Q: The target is the bacterial endoribonuclease YbeY: MNIVLDINKKSYCRVSKEFLKRIISKTIKLSSCDFQGLKTANVSIALVSENESRKINKKCRQISKSTDILSFSNYKNTKTIKGDSNKNIFLGELIICCEYIKKSVKINRNSFKKEMTYAVSHGTLHLLGFHHGEGMFNIQDKVTNSLT

The starting design is a 65-residue minibinder: QMQVLGASVKKKDGKWYLIVRVRLASGIEEDFEHELPVSSEEEAQRVAERVLRDPGYFFSKYGHA

The two are predicted to dock like this:
Amino acid sequence: MNIVLDINKKSYCRVSKEFLKRIISKTIKLSSCDFQGLKTANVSIALVSENESRKINKKCRQISKSTDILSFSNYKNTKTIKGDSNKNIFLGELIICCEYIKKSVKINRNSFKKEMTYAVSHGTLHLLGFHHGEGMFNIQDKVTNSLT
Amino acid sequence: QMQVLGASVKKKDGKWYLIVRVRLASGIEEDFEHELPVSSEEEAQRVAERVLRDPGYFFSKYGHA
Repeated sequence: MNIVLDINKKSYCRVSKEFLKRIISKTIKLSSCDFQGLKTANVSIALVSENESRKINKKCRQISKSTDILSFSNYKNTKTIKGDSNKNIFLGELIICCEYIKKSVKINRNSFKKEMTYAVSHGTLHLLGFHHGEGMFNIQDKVTNSLT
Repeated sequence: QMQVLGASVKKKDGKWYLIVRVRLASGIEEDFEHELPVSSEEEAQRVAERVLRDPGYFFSKYGHA
């Protein structure tokens, strides 16, 4: 299955499209979801400022704070993804705030690459219908350890 | 392609809400809002006509972080 990204840069962010594809692909693989019937999965990515992240987070979650990533899924979960007869699907949109992620670098004392990987794998799992919990976080850890 | 671009309901202190609008797939826009889980005006107009006939049953039930 091929990952196709549409990236809209509304704010400067030093991250390559290829690296984002690698994170998303690895996350899907390690999620143990079987999508053998699919040819492509499209993901929209918006790279936004802290102000825009805060505004969107307030409007959709009632939280007046920026965040590293927001996910809007086109599917409820992997069962509904598998139930789609289309071979080419749109998984949803990830809103990424690189300014927030840069702050996490100092707080967590990790590389930017590591923090970006952790955030993007987290958002990807939400696009697959995962909820917070040990299973989800274990996958994020595996993806992050694999790619950084 | 996300979208919707409509929906509605409201009320306020007796609750309901919804609203919606959106667009995303990075033509952003917005509005959103939410609350609900209802107590009529016909179950907040059957959750704004099932968010204008589905868009990913409203972006797979609101956004996540």

How does it sit?

A: Binder M2, L24, F32 and F59 gather around target F72, on a strand. The binder's A25–S26 loop hydrogen-bonds to target E93, and its E30 forms a salt bridge with target K55. At the tail, binder H64 pairs backbones with target S71, while the backbone of binder A65 bonds to target H122, H126 and H132. All structures and binding effects here are computed, reflecting how a prediction model rates the interface, and none is measured.

Q: What do E30V and G56S do to the binder?

A: Predicted affinity increases, making this mutant the working design. The pose shifts: position 30, on the third strand, trades its salt bridge for hydrophobic contact with target F90, which binder L24 also reaches. S56, on the second helix, only grazes target K59. Neither swap can be credited alone.

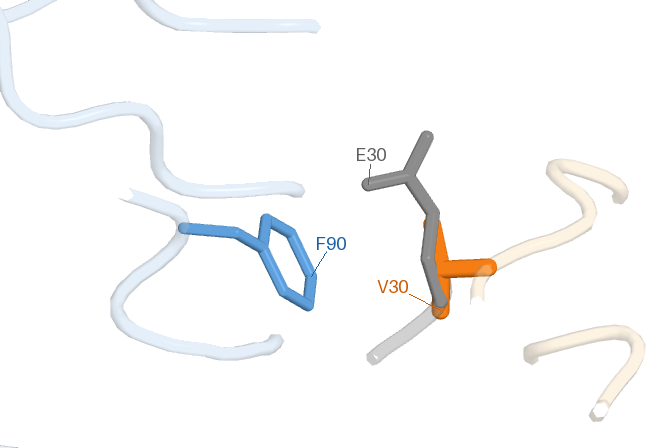
E30V beside target F90, with the old binder overlaid on the new pose; old side chains are gray, new ones orange and target residues blue. In every panel, a dashed line is a polar contact in that particular model; the description keeps to bonds found in a majority of the models.

Q: And V30L with H64Q?

A: Predicted binding is weaker, so both are dropped. L30 still meets target F90, and Q64 keeps the backbone pairing with target S71 while adding a hydrogen bond to target H126. Binder F32 loses target F90, however, perhaps displaced by the longer leucine.

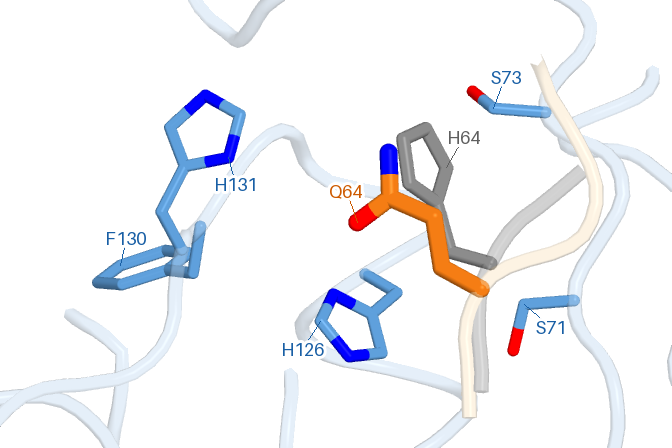
H64Q with target S71, S73, H126, F130 and H131.

Q: How about M2F with H64V?

A: This mutant is far inferior by the score and is set aside. Binder M2 had lain against target I56 and F72, and binder H64 against target H126. A rigid ring and a short, branched valine may fit those places poorly, but there is no reliable pose to confirm it.

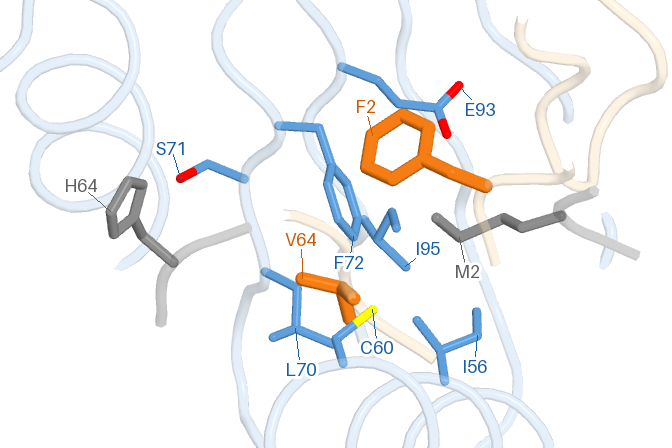
M2F and H64V overlaid on the earlier pose, near target I56, S71 and F72.

Q: What happens with G63A?

A: Predicted affinity increases, and the swap is kept. In the tail, glycine only skimmed target S71 and F72; alanine also brushes target C60 and R61. Elsewhere, binder M2 gains target C60, and binder L24 gains target F72. Since alanine's own contacts are light, it may help by restricting a flexible backbone.

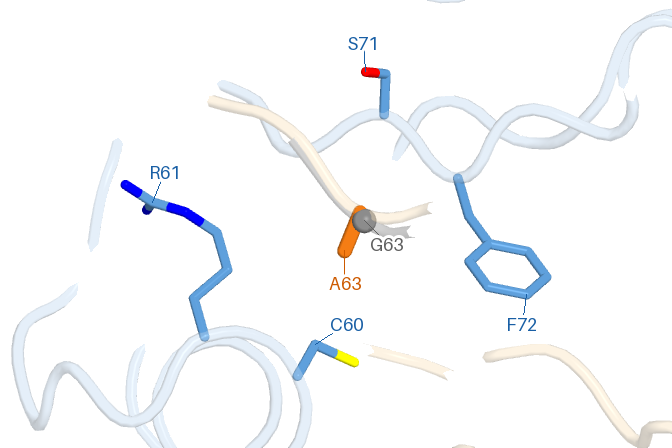
G63A with target C60, R61, S71 and F72.

Q: What does M2Q do?

A: Predicted binding weakens, so methionine stays. Glutamine retains target F72 and the backbone bond to target K59, but lets go of target I56 and C60. A polar amide probably suits that greasy helix face less well, and nothing in this mutant seems to make up the loss.

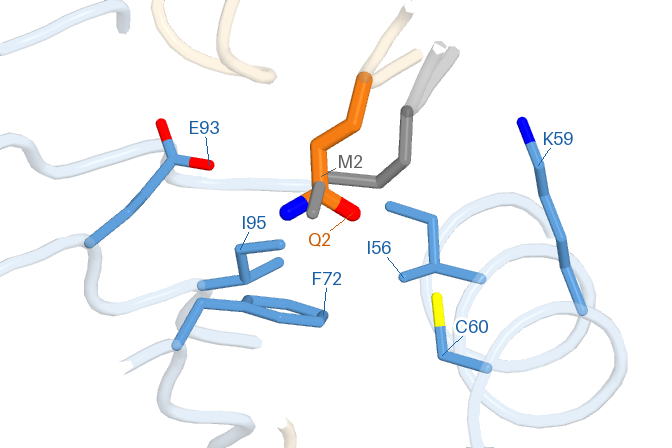
M2Q with target I56, K59, C60 and F72.

Q: And L24F?

A: Predicted affinity decreases sharply, and the swap is discarded. Leucine, on the binder's second strand, nestled among target F72, F90 and E93. The mutant has no dependable pose, so it is only an inference that the ring is too bulky beside its present neighbors.

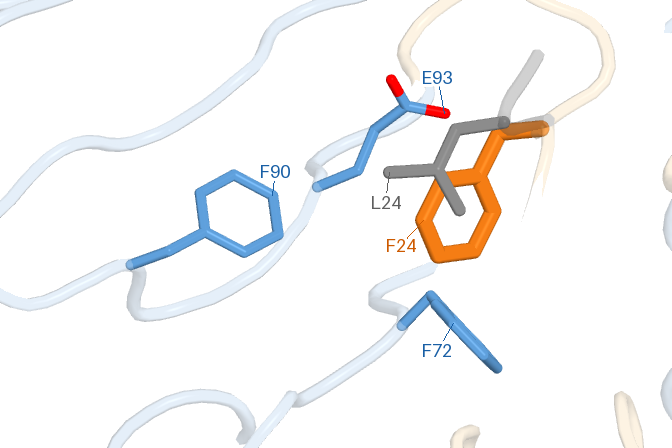
L24F overlaid on the earlier pose, with target F72, F90 and E93.

Q: What comes of Q1M with V30E?

A: Predicted binding is about the same, and the working design stands. Position 1 hardly touches the target with either residue. E30 rests on target F90 as valine did, without its original salt bridge. That suggests valine is not essential here, although the two swaps could offset each other.

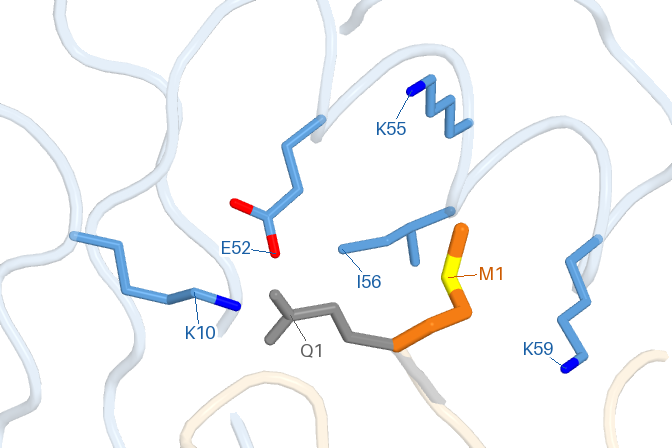
Q1M with target K10, E52, K55, I56 and K59.

Q: How do L24Q, I28L, F59Y and A65D fare together?

A: The mutant is much inferior by the score and goes no further. Binder L24 and I28 had covered target F90, binder F59 had met target C60 and F72, and binder A65 had touched target R61. Adding polar groups at three of these nonpolar positions could be costly, but without a trustworthy pose the cause stays open.

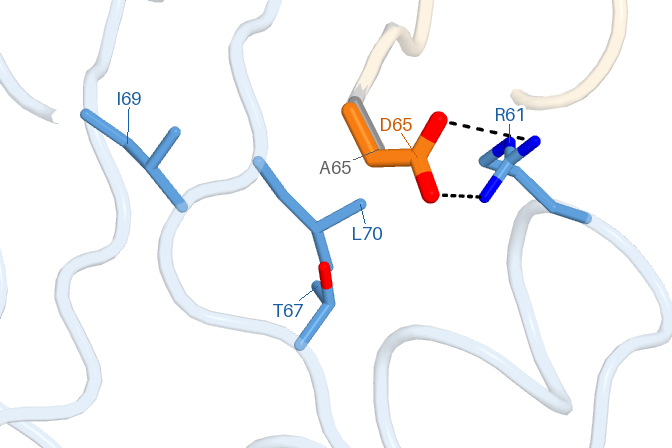
A65D with target R61, T67, I69 and L70.

Q: What about Q1M, A25S, F59L and A65S?

A: Predicted affinity decreases greatly, so none is kept. M1 reaches target I56 and K59, S25 adds a side-chain bond to target E93, and S65 bonds to target T67 and I69. But position 25 loses target I95, and binder L59 and L24 both lose target F72. The new hydrogen bonds apparently do not repay the lost hydrophobic contact.

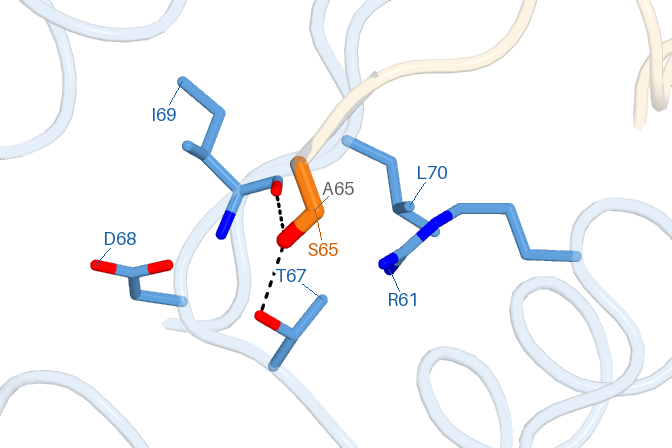
A65S with target R61, T67, D68, I69 and L70.

Q: And A25S, S26K, F32Y and F59E?

A: Predicted binding is far weaker, and the working design is unchanged. No credible pose emerges. Binder A25 had touched target I95, binder S26 had bonded to target S44 and E93, and both phenylalanines had leaned on target F72. A long lysine in that loop or a charge beside that ring could each be disruptive.

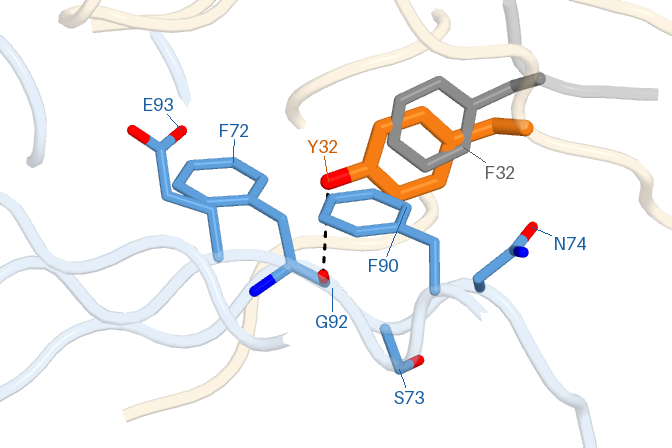
F32Y with target F72, S73, N74, F90 and E93.

Q: What does F32M do alone?

A: It is superior by the score and joins the working design. On the third strand, methionine keeps target F72 and N74 but gives up target F90. The contacts do not explain the gain, though a flexible side chain may settle more easily than a ring.

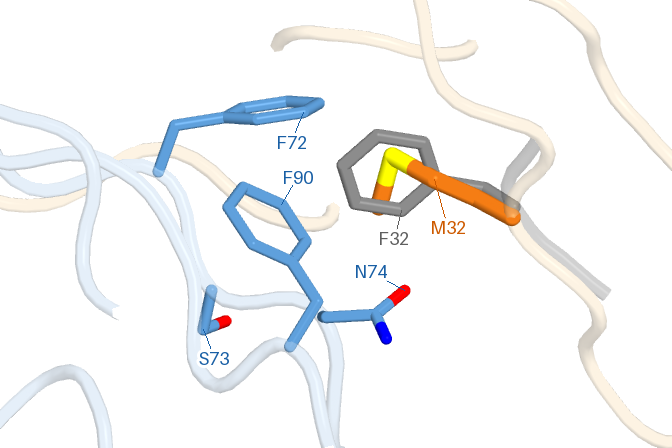
F32M with target F72, S73, N74 and F90.

Q: How does L24F fare with M32 in place?

A: Predicted affinity decreases steeply again, so leucine stays. The ring keeps target F72 and E93 but exchanges target F90 for I95. The pose shifts, costing binder M2 its hold on target K59 and C60, and binder A25 its bond to target K10. These surroundings seem unable to absorb the extra bulk.

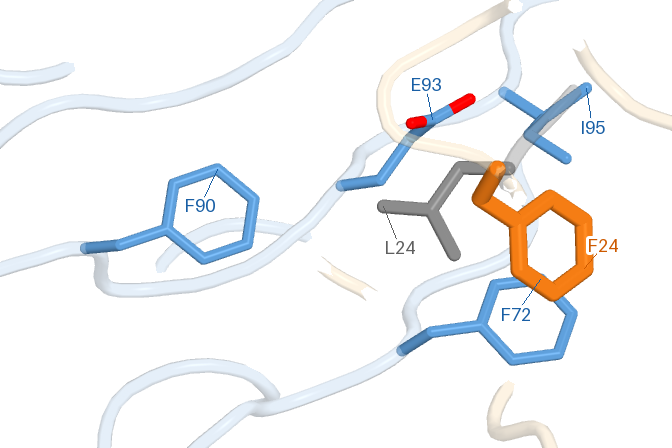
L24F with target F72, F90, E93 and I95.

Q: What about F59L, Y62L, A63K and A65Q?

A: This mutant is far inferior by the score and is dropped, with no convincing pose to inspect. The swaps remove the rings of binder F59 and Y62 from target F72, and put long polar side chains where the binder's alanines met target C60 and R61. Lost packing or crowding could be responsible.

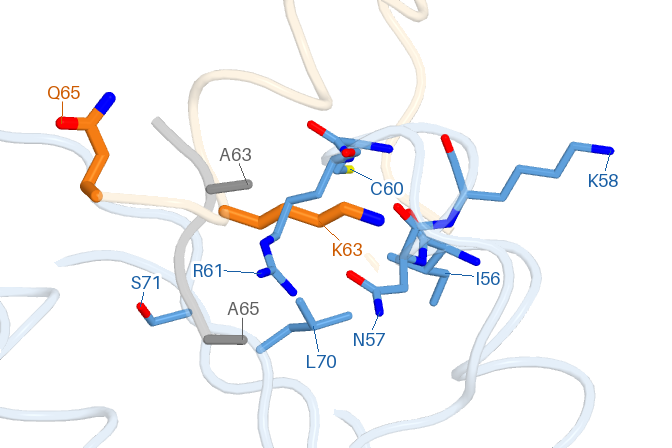
A65Q and A63K overlaid on the earlier pose, near target C60, R61, L70 and S71.

Q: And M2Q, L24F, A25L and Y62S?

A: Predicted binding is stronger, and all four enter the working design. L25 spreads across target A46, E93 and I95. F24 sits on target S44, F90 and E93, away from target F72. Q2 leaves the target helix and hydrogen-bonds to target E93, a partner that binder S26 gives up. S62 preserves the backbone pairing with target S73. M2Q and L24F each hurt alone, so the combination appears to allow a different fit, though no single swap can claim the gain.

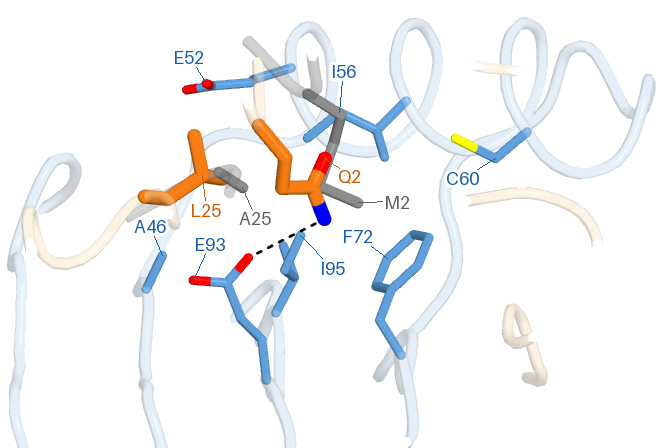
A25L and M2Q with target A46, I56, F72, E93 and I95.

Q: What does A65L do?

A: Predicted affinity decreases, so alanine remains. Leucine keeps the backbone bonds to the target histidines and adds contact with target R61, T67 and L70, but binder S62 stops packing against target S73. The larger end residue may nudge the tail out of place.

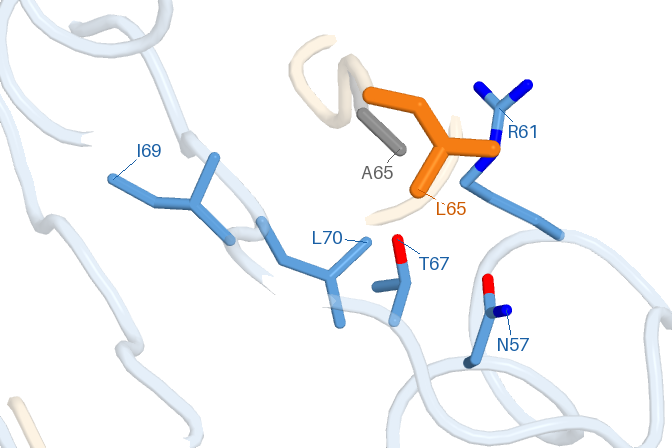
A65L with target R61, T67, I69 and L70.

Q: How about L25S, I28L, F59V and A63D?

A: Predicted binding is much weaker, and none is adopted. Serine and valine shrink the side chains that covered target I95 and F72, leucine reshapes the contact with target F90, and aspartate brings charge near target F72. The pose is too uncertain to say which matters most.

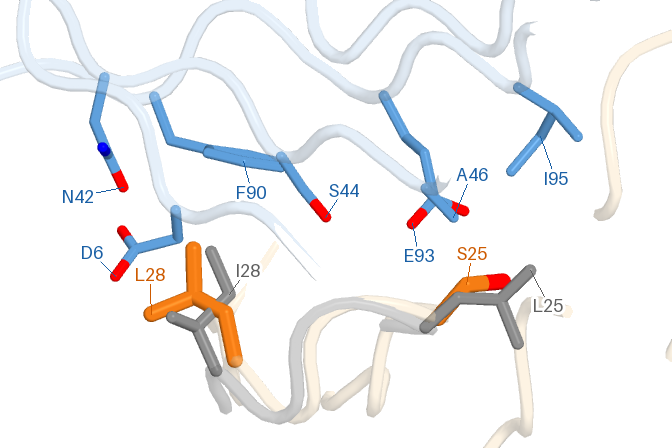
L25S and I28L with target D6, S44, A46, F90, E93 and I95.

Q: Which design is best overall?

A: The one carrying M2Q, L24F, A25L, E30V, F32M, G56S, Y62S and G63A. It is far superior to the start by the score, and its interface is predicted with confidence.

Its sequence is: QQQVLGASVKKKDGKWYLIVRVRFLSGIEVDMEHELPVSSEEEAQRVAERVLRDPSYFFSKSAHA

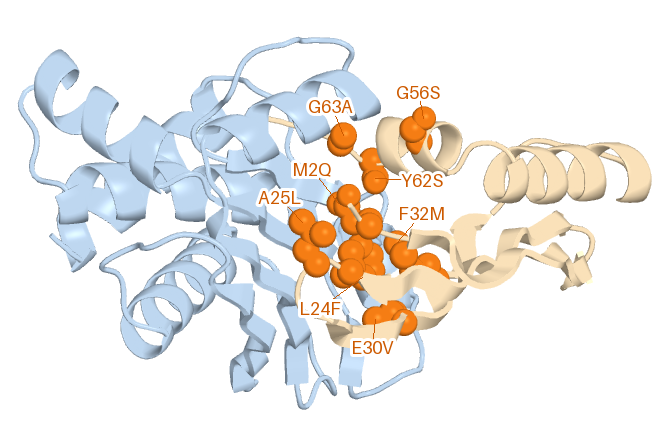
The final complex, with the target pale blue, the binder pale orange and side chains that differ from the start as orange spheres.

Q: What does this target want from a binder?

A: The predictions favor hydrophobic cover for the target's strands: binder F24, I28 and V30 on target F90, binder L25 on target A46 and I95, and binder F59 on target F72. Every mutant replacing F59 fares much worse, though always with other swaps present. Position 32 prefers methionine to phenylalanine, while position 30 seems to tolerate glutamate.

They also favor a tail held by its backbone, with binder S62 and H64 pairing with target S73 and S71, and binder A65 meeting the target histidines. Alanine is preferred over glycine at 63 and over leucine at 65.

They discourage enlarging the last residue, trading hydrophobic contact for extra hydrogen bonds, and introducing Q2 or F24 alone. Those two are favored only in the combination that includes L25 and S62.